Editing a nanobody against a bacterial haem-binding domain

The target was a cytochrome c-552/DMSO reductase-like haem-binding domain-containing protein from Pseudomonadota, possibly just one domain of it. The site was a patch of loops, helices and strands, and the binder was a nanobody of 112 residues. All the structures and binding effects described here were computed, and however plausible, none was measured.

Target sequence: MDSRRVKNVSSYLSPVADVWKGVDAVQVRMTPTPLGMQPTEYIRQSWHDKPYGKVDSLSVGSVHDGKTLALKISWKGVSPDGVDFPDALAVAMPIGEPPPLALMGMPDKPIHILRWTANSSSLSSILSKGIGLSDDGPSIVAAAEAVKQDGSWHLVLTRQLGVGKNIAPLMVGKSTGVGFAVWYGANEERAGIKAFSVDWINLALGA

Starting nanobody: EVQLVESGGGLVQAGGSLRLSCVASGIPLEYYSTAWYRQPPGNERDWVATILGDFTFYADSVKGRFTVSRDNAKNTLYLQMNSLEPEDTATYYCWDTKRQIWGQGTLVTVSS

A model of the two together, with the target as the first chain:
């Protein structure tokens, strides 16, 4: 997946901006997280005979301007208003050497996660060192804007480029891994009950 | 009192095999959050393998040569190491990720 360099990401902040029509998107296959990876017997028993990870694909496009990365992410599966659990999406990036994405980080190979939820205006920064081992992530300039259209979410997630302690590095002319997770709120999906992209997807920041 | 005790280390020729054991006491071994790490002489600890539920994950350097497994009845984690190379020389540690507990380690030396 290529993040093409543009003059200003500010033109791309809205998911419905016409400039996105000039950006090629890739289709990312999404798979339910294996039930055997859930951290407690209660969760595994509760979901033994219930399907989850209902979102099976994301459409992802990317641009950057040398200061800010933008991801436009679209998927089918808008929950009705008033559900107890919001629709949500997370983007994960390795901080150093990438661990297997399914492990959600390791003590020596943490991952940096930005998580959007539909019932909040805030974007969460999360540092993860394993399943059930997450902390507040580093402070970083990042934002999200989302719209509903024809039963689909359209989300633009932005993050500043750069390097830092516990921050996944983003630099012009370099590549990083990206991983995705999606929660369908109407199915009460939360925590490890989600769909995810299985493997790291390469994201190259064009010069 | 919670302890992880590794055993099975020793001196072996290149191309040889060893099986390491990690016995947990004071707690049931977590079936999805246990791992093997190794610390080469003068270096930091490196991840080797993780078992999570019924799934196994390996560092690229050991994939196809090492196998991690668990026997819940014996509360024991295993690491079967085949086709050993001098670069595998390290102190091997068992790690419980959820409780963030290390074992004391067992030394493996692979001679060329």
């Amino acid at each position: 997946m290529d993040s093409r360099r543009v003059k200003n990401v500010s033109s791309y902040l809205s998911p419905v901006a016409d400039v996105w029509k000039g950006v090629d998107a890739v289709q990312v296959r999404m798979t339910p997280t294996p039930l055997g990876m859930q951290p407690t017997e209660y969760i595994r028993q509760s979901w033994h005979d219930k399907p989850y990870g209902k979102v099976d694909s994301l459409s992802v496009g990317s641009v950057h301007d040398g200061k800010t990365l933008a991801l436009k992410i679209s998927w089918k599966g808008v929950s009705p208003d008033g559900v107890d659990f919001p629709d949500a999406l997370a983007v994960a990036m390795p901080i150093g050497e990438p661990p297997p994405l399914a492990l959600m980080g390791m003590p020596d190979k943490p991952i940096h996660i930005l998580r959007w939820t539909a019932n909040s205006s805030s974007l969460s920064s999360i540092l993860s060192k394993g399943i059930g081992l997450s902390d507040d992530g580093p402070s970083i300039v990042a934002a999200a804007e989302a719209v509903k259209q024809d039963g689909s979410w359209h989300l633009v997630l932005t993050r500043q480029l750069g390097v830092g302690k516990n921050i996944a590095p983003l630099m012009v002319g370099k590549s990083t891994g990206v991983g995705f997770a999606v929660w369908y709120g109407a199915n009460e999906e939360r925590a490890g009950i989600k769909a995810f992209s299985v493997d790291w997807i390469n994201l190259a920041l064009g010069a | 009192e919670v302890q992880l005790v590794e055993s099975g280390g020793g001196l072996v020729q290149a191309g040889g095999s060893l099986r390491l054991s990690c016995v947990a006491s004071g707690i049931p071994l977590e079936y999805y959050s246990t791992a093997w790490y190794r610390q080469p002489p003068g270096n930091e600890r490196d991840w080797v393998a993780t078992i999570l539920g019924d799934f196994t994950f390996y560092a690229d350097s050991v994939k196809g040569r090492f196998t991690v497994s668990r026997d819940n009845a014996k509360n024991t984690l295993y690491l079967q190491m085949n086709s050993l190379e001098p670069e595998d020389t390290a102190t091997y540690y068992c790690w419980d990720t959820k409780r963030q507990i290390w074992g004391q380690g067992t030394l493996v030396t692979v001679s060329s």

Numbering runs sequentially along each chain, with no antibody scheme. On the target, the site took in a stretch from P34 to R44, another from P100 to D108, and G130, I131 and L133. The nanobody approached it with its three binding loops, CDR1 to CDR3, and part of its framework. Every edit below was to the nanobody, and each candidate was compared with the baseline, the best design up to that point.

1. The first edit was D to L at position 54, in CDR2, where the aspartate had no lasting contact with the target. The candidate scored level with the baseline and was set aside. L54 lay against the target's G36 and formed a backbone-to-backbone hydrogen bond with it, a bond that needs no particular side chain. Small contacts also appeared elsewhere, without a net predicted gain.

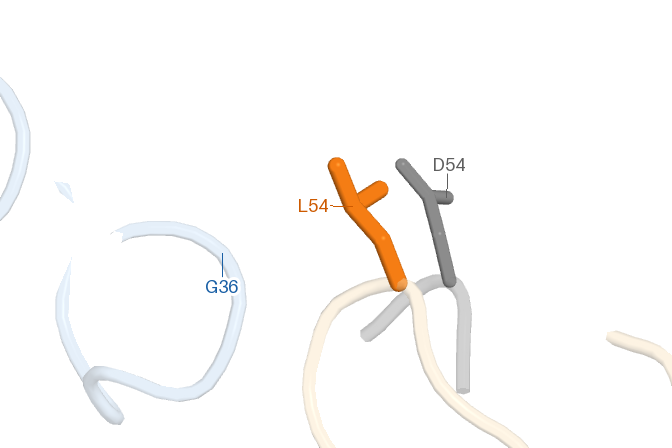
D to L at position 54 beside the target's G36, with the old side chain in gray, the new one in orange and target residues in blue. Each close-up shows one of several predicted models, with close polar atoms joined by dashes; the description keeps to bonds found in a majority of the models.

2. This candidate combined Y to D at position 31 in CDR1, D to L at position 54, and T to Q at position 97 in CDR3. Y31 had rested on the target's R44 and T97 on its L133, while D54 had no steady partner. The predicted effect was positive, and all three edits entered the baseline. Q97 kept the L133 contact and added a hydrogen bond to the target's I131 backbone. D31 only grazed the target's P39, T40 and E41, and L54 brushed G36. Glutamine's longer reach was a plausible contributor, though the edits were not separated here.

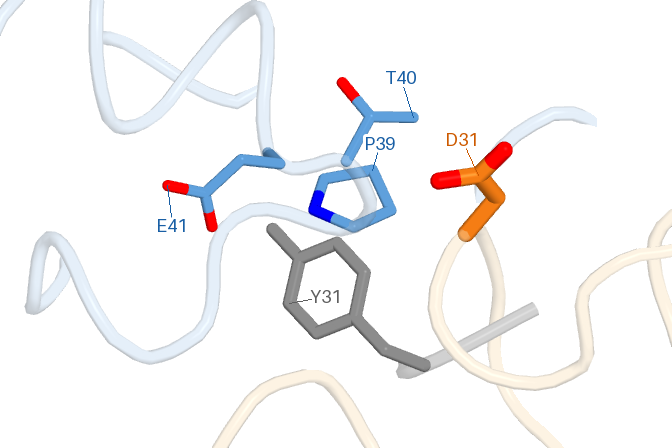
Y to D at position 31 near the target's P39, T40 and E41, with the old binder overlaid on the new pose.

3. Next came T to L at position 50, a CDR2 residue that sat against the target's L103. The candidate scored far below the baseline. No reliable bound arrangement emerged, so its contacts could not be read. Leucine might seem a natural partner for another leucine, but there may have been no room for it.

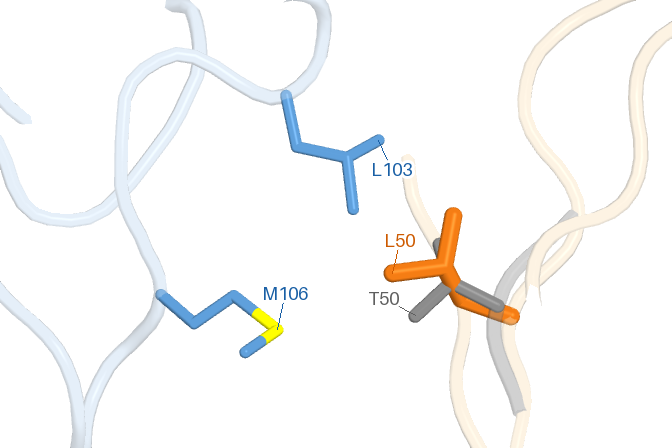
T to L at position 50 near the target's L103 and M106, with the variant overlaid on the earlier design's pose.

4. The edit Q to L at position 97 replaced the glutamine that touched the target's L133 and hydrogen-bonded to the I131 backbone. It was predicted to diminish binding. L97 nestled against G130, I131 and L133, but a leucine side chain cannot form hydrogen bonds. The extra nonpolar contact apparently did not repay that loss.

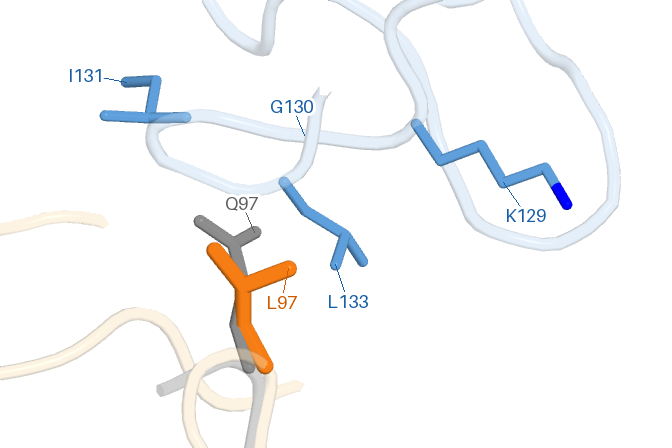
Q to L at position 97 with the target's K129, G130, I131 and L133.

5. Two edits came together: Y to N at position 32 in CDR1, and Q to V at position 97. Y32 had leaned on the target's P39 and T40, with a backbone hydrogen bond to P39, and Q97 had engaged I131 and L133. The pair was predicted to destabilize the complex. N32 merely skimmed P39, and V97 only just reached G130, I131 and L133. Both smaller residues gave up packing and a hydrogen bond, so either could have been responsible.

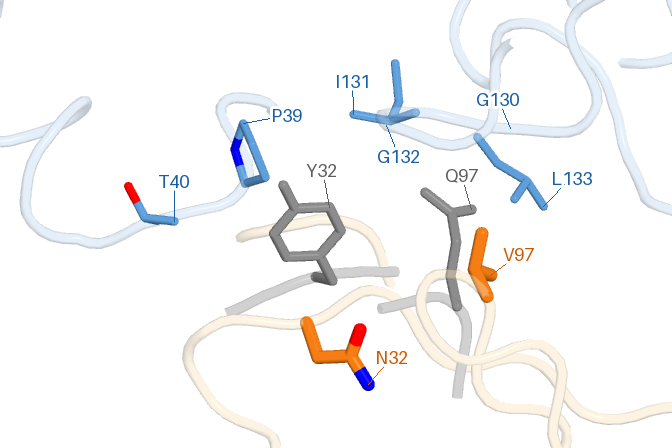
Q to V at position 97 and Y to N at position 32, with the target's P39, T40 and G130 through L133.

6. In CDR1, this candidate carried E to S at position 30 and S to I at position 33. E30 had only brushed the target's R44, and S33 had no steady contact. It scored above the baseline and replaced it. S30 remained at the fringe of R44, while I33 now pressed against the target's I131. Pairing two hydrophobic side chains was the likelier source of the gain, although neither edit was tried alone.

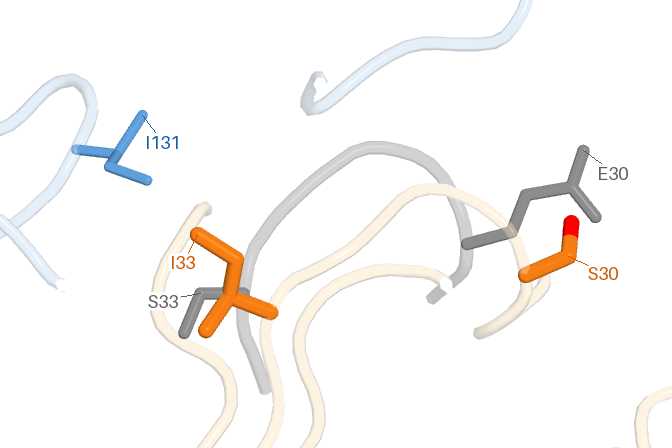
S to I at position 33 and E to S at position 30, with the target's I131.

7. With Q to N at position 97, the residue touching the target's I131 and L133 kept its amide but became one carbon shorter. The predicted effect was strongly negative. N97 still hydrogen-bonded to the I131 backbone but no longer lay against L133. Together with the leucine result, this suggested that the position needed both the polar tip and the length of glutamine.

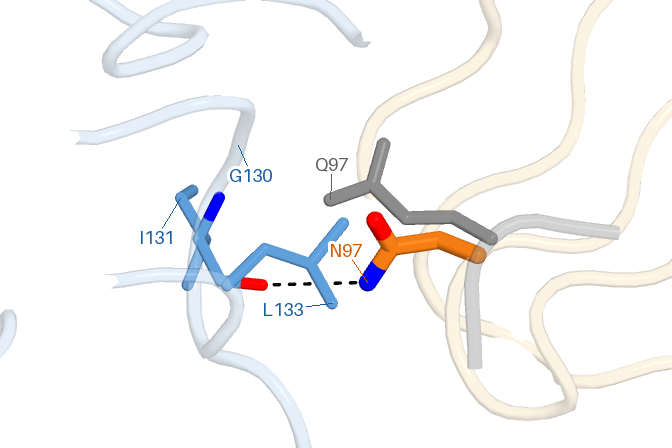
Q to N at position 97 with the target's G130, I131 and L133.

8. CDR2 received three edits: L to P at position 52, F to V at position 55, and F to I at position 57. On the target, L52 had touched M37, L103 and I131; F55 had covered P34, G36 and M37; and F57 had spanned M37, P100, A102 and L103. The set was predicted to diminish binding sharply. All three replacements still met M37, but otherwise V55 kept only G36 and I57 only L103. The nanobody's Q97 also lost L133. Smaller side chains probably left this hydrophobic surface poorly covered, and proline may have strained the loop.

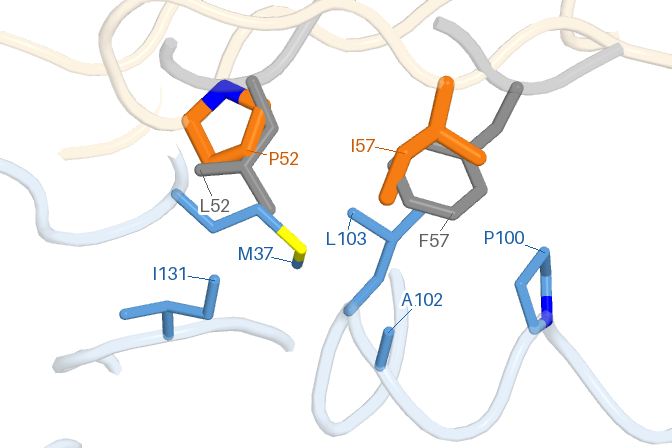
F to I at position 57 and L to P at position 52, with the target's M37, P100, A102, L103 and I131.

9. Here the edits were D to I at position 31, L to D at position 54, and Q to N at position 97. D31 had grazed the target's P39 to E41, L54 had a backbone hydrogen bond with G36, and Q97 held I131 and L133. The result fell far below the baseline. Neither I31 nor D54 found a steady partner, and N97 again kept the hydrogen bond without L133. Since the asparagine had been very costly alone, this said little about the other two edits.

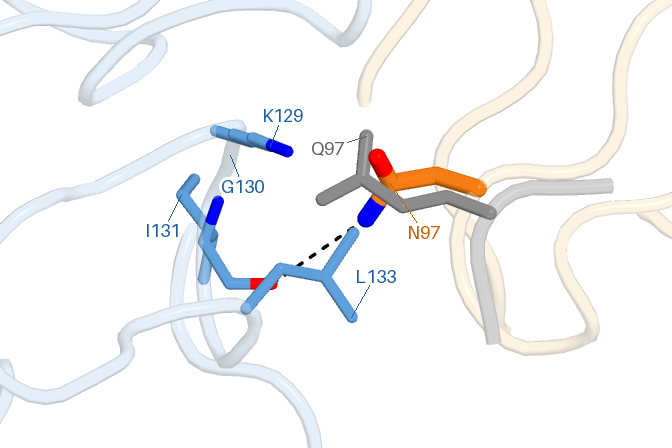
Q to N at position 97 with the target's K129, G130, I131 and L133.

10. The next edit was Y to H at position 32, where the tyrosine by now had no lasting target contact. This was predicted to boost binding, and it was carried forward. H32 itself only brushed the target's P39, but other nanobody residues gained: D31 settled against T40 and hydrogen-bonded to the E41 backbone, and L52 reached P39. The benefit seemed indirect, perhaps because histidine let the loops seat more closely.

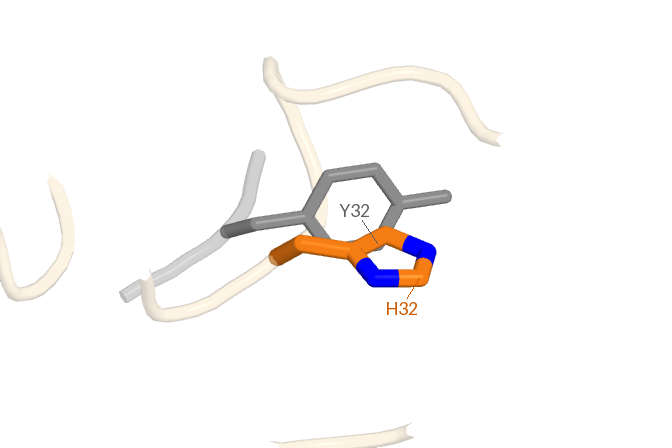
Y to H at position 32, with no target residue close enough to be drawn.

11. This candidate paired H to D at position 32 with F to M at position 57. H32 had skimmed the target's P39, and F57 had covered M37, P100, A102 and L103. It scored below the baseline. D32 had no steady contact, M57 kept only P100 and L103, and the contacts recently gained by D31 and L52 disappeared. The nanobody's W47 picked up L103, evidently not enough to compensate. Losing either ring could have caused the drop.

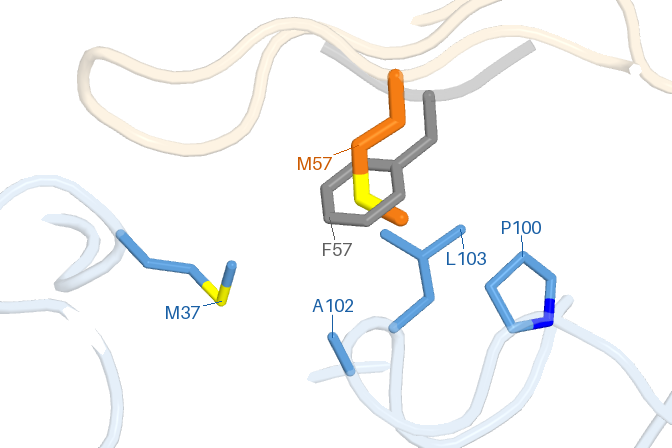
F to M at position 57 with the target's M37, P100, A102 and L103.

12. The edits were P to I at position 28 in CDR1, L to D at position 54, and R to N at position 99 in CDR3. Only L54 had steadily touched the target, lying against G36 and R44 with a backbone hydrogen bond to G36. The predicted effect was neutral, and the baseline stayed. I28 and N99 made no lasting contact, while D54 kept the G36 interactions but not R44. Elsewhere, the backbone of the nanobody's S30 hydrogen-bonded to R44, and F57 lost M37. As with the first candidate, position 54 appeared to accept either residue.

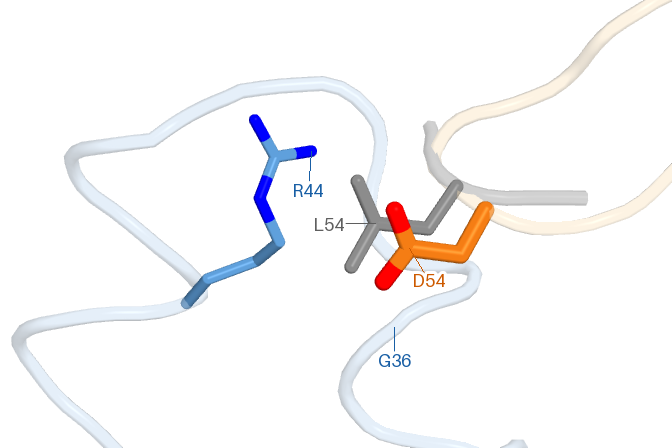
L to D at position 54 with the target's G36 and R44.

13. The edit F to Y at position 57 added a hydroxyl to the ring lying on the target's M37, P100, A102 and L103. It was predicted to destabilize the complex. Y57 lost M37 while keeping the rest, and the nanobody's L52 lost P39. A polar group probably fitted poorly on this nonpolar patch and shifted the ring.

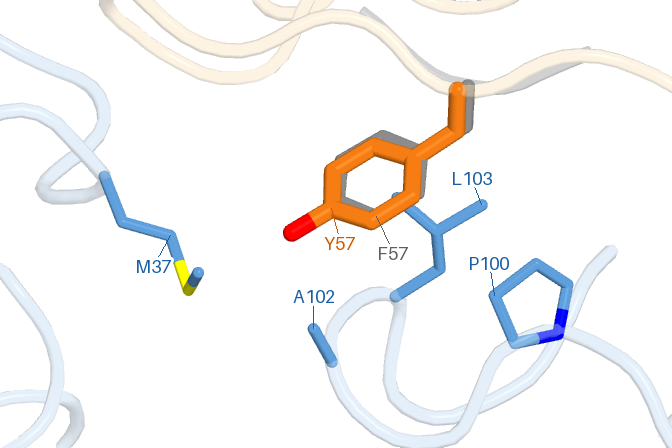
F to Y at position 57 with the target's M37, P100, A102 and L103.

14. The edit I to M at position 33 changed a residue that now rested on the target's P39 and I131. Predicted binding was greatly diminished, and the complex could not be modelled with confidence. Both residues are hydrophobic, so shape may have mattered: methionine is longer and more flexible than the compact, branched isoleucine.

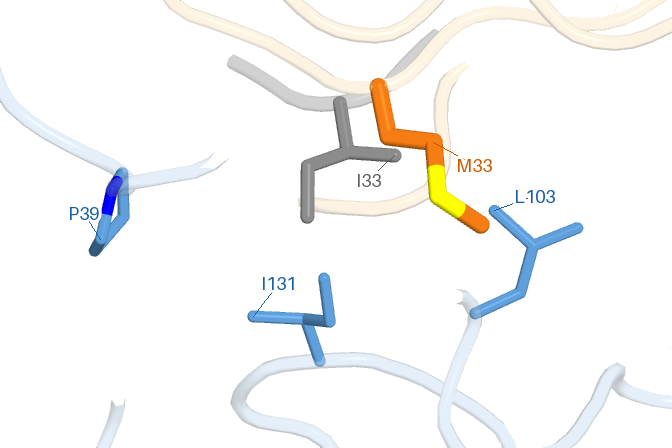
I to M at position 33 with the target's P39, L103 and I131.

15. With T to A at position 50, the residue against the target's L103 became smaller. The predicted effect was heavily negative. A50 made only glancing contact with L103 and M106. The framework's Y37 gained contacts with the target's M106 and D108, including a hydrogen bond to D108, but D31 lost T40 and E41, and I33 lost P39. Removing threonine's bulk may have let the nanobody tilt away from its CDR1 contacts.

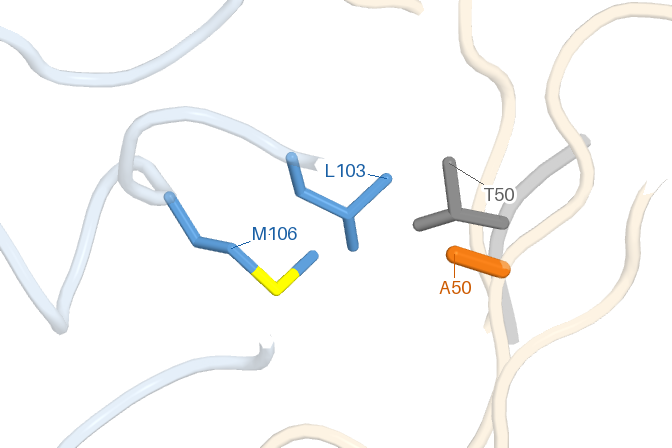
T to A at position 50 with the target's L103 and M106.

16. This candidate made three CDR2 edits: T to S at position 50, G to A at position 53, and F to Y at position 57. T50 had met the target's L103, G53 had lightly touched G36, Q38, P39 and R44, and F57 had covered M37, P100, A102 and L103. It scored far below the baseline and gave no trustworthy bound structure. Tyrosine had already been unfavorable alone. Serine's missing methyl group and alanine's added one may have compounded that, but their effects could not be separated.

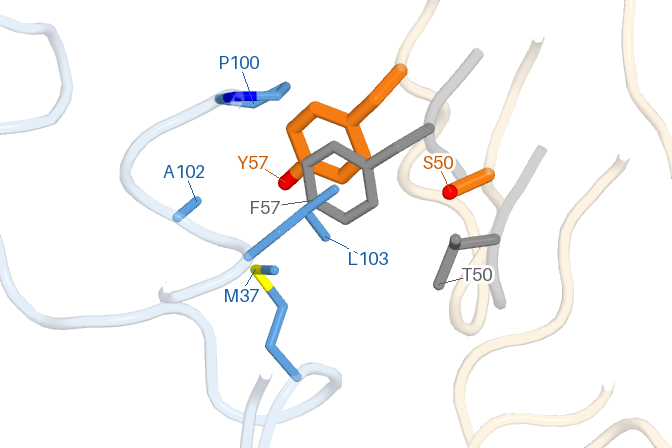
F to Y at position 57 and T to S at position 50, with the target's M37, P100, A102 and L103.

The best design was candidate 10, which scored far above the starting nanobody and had a confidently predicted interface. It carried S30, D31, H32, I33, L54 and Q97 in place of the original residues.

Final nanobody: EVQLVESGGGLVQAGGSLRLSCVASGIPLSDHITAWYRQPPGNERDWVATILGLFTFYADSVKGRFTVSRDNAKNTLYLQMNSLEPEDTATYYCWDQKRQIWGQGTLVTVSS

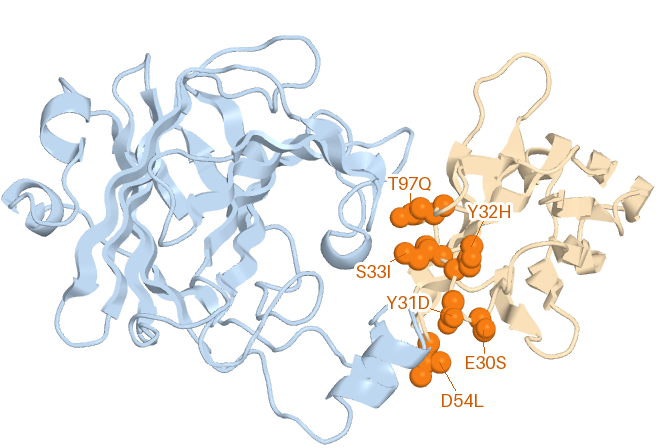
The whole final complex, with the target in pale blue, the binder in pale orange and the side chains that differ from the start as orange spheres.

For this target, the predictions favored a hydrophobic CDR2 core, with the nanobody's L52, F55 and F57 surrounding the target's M37, and T50, L52 and F57 meeting L103. Position 50 did best as threonine, neither larger nor smaller, and position 57 as phenylalanine, without a hydroxyl. The nanobody's W47 and W95, never edited, covered the target's P100, M106 and P107.

Around that core, the predictions favored a branched isoleucine at position 33 against the target's P39 and I131, and a glutamine at position 97 that could both bond to the I131 backbone and reach L133. Histidine at position 32 seemed to help D31 engage T40 and E41, while position 54 was tolerant. The changes to avoid, by these predictions, were shrinking the CDR2 hydrophobic residues together, putting methionine at position 33, and making position 97 shorter or purely nonpolar.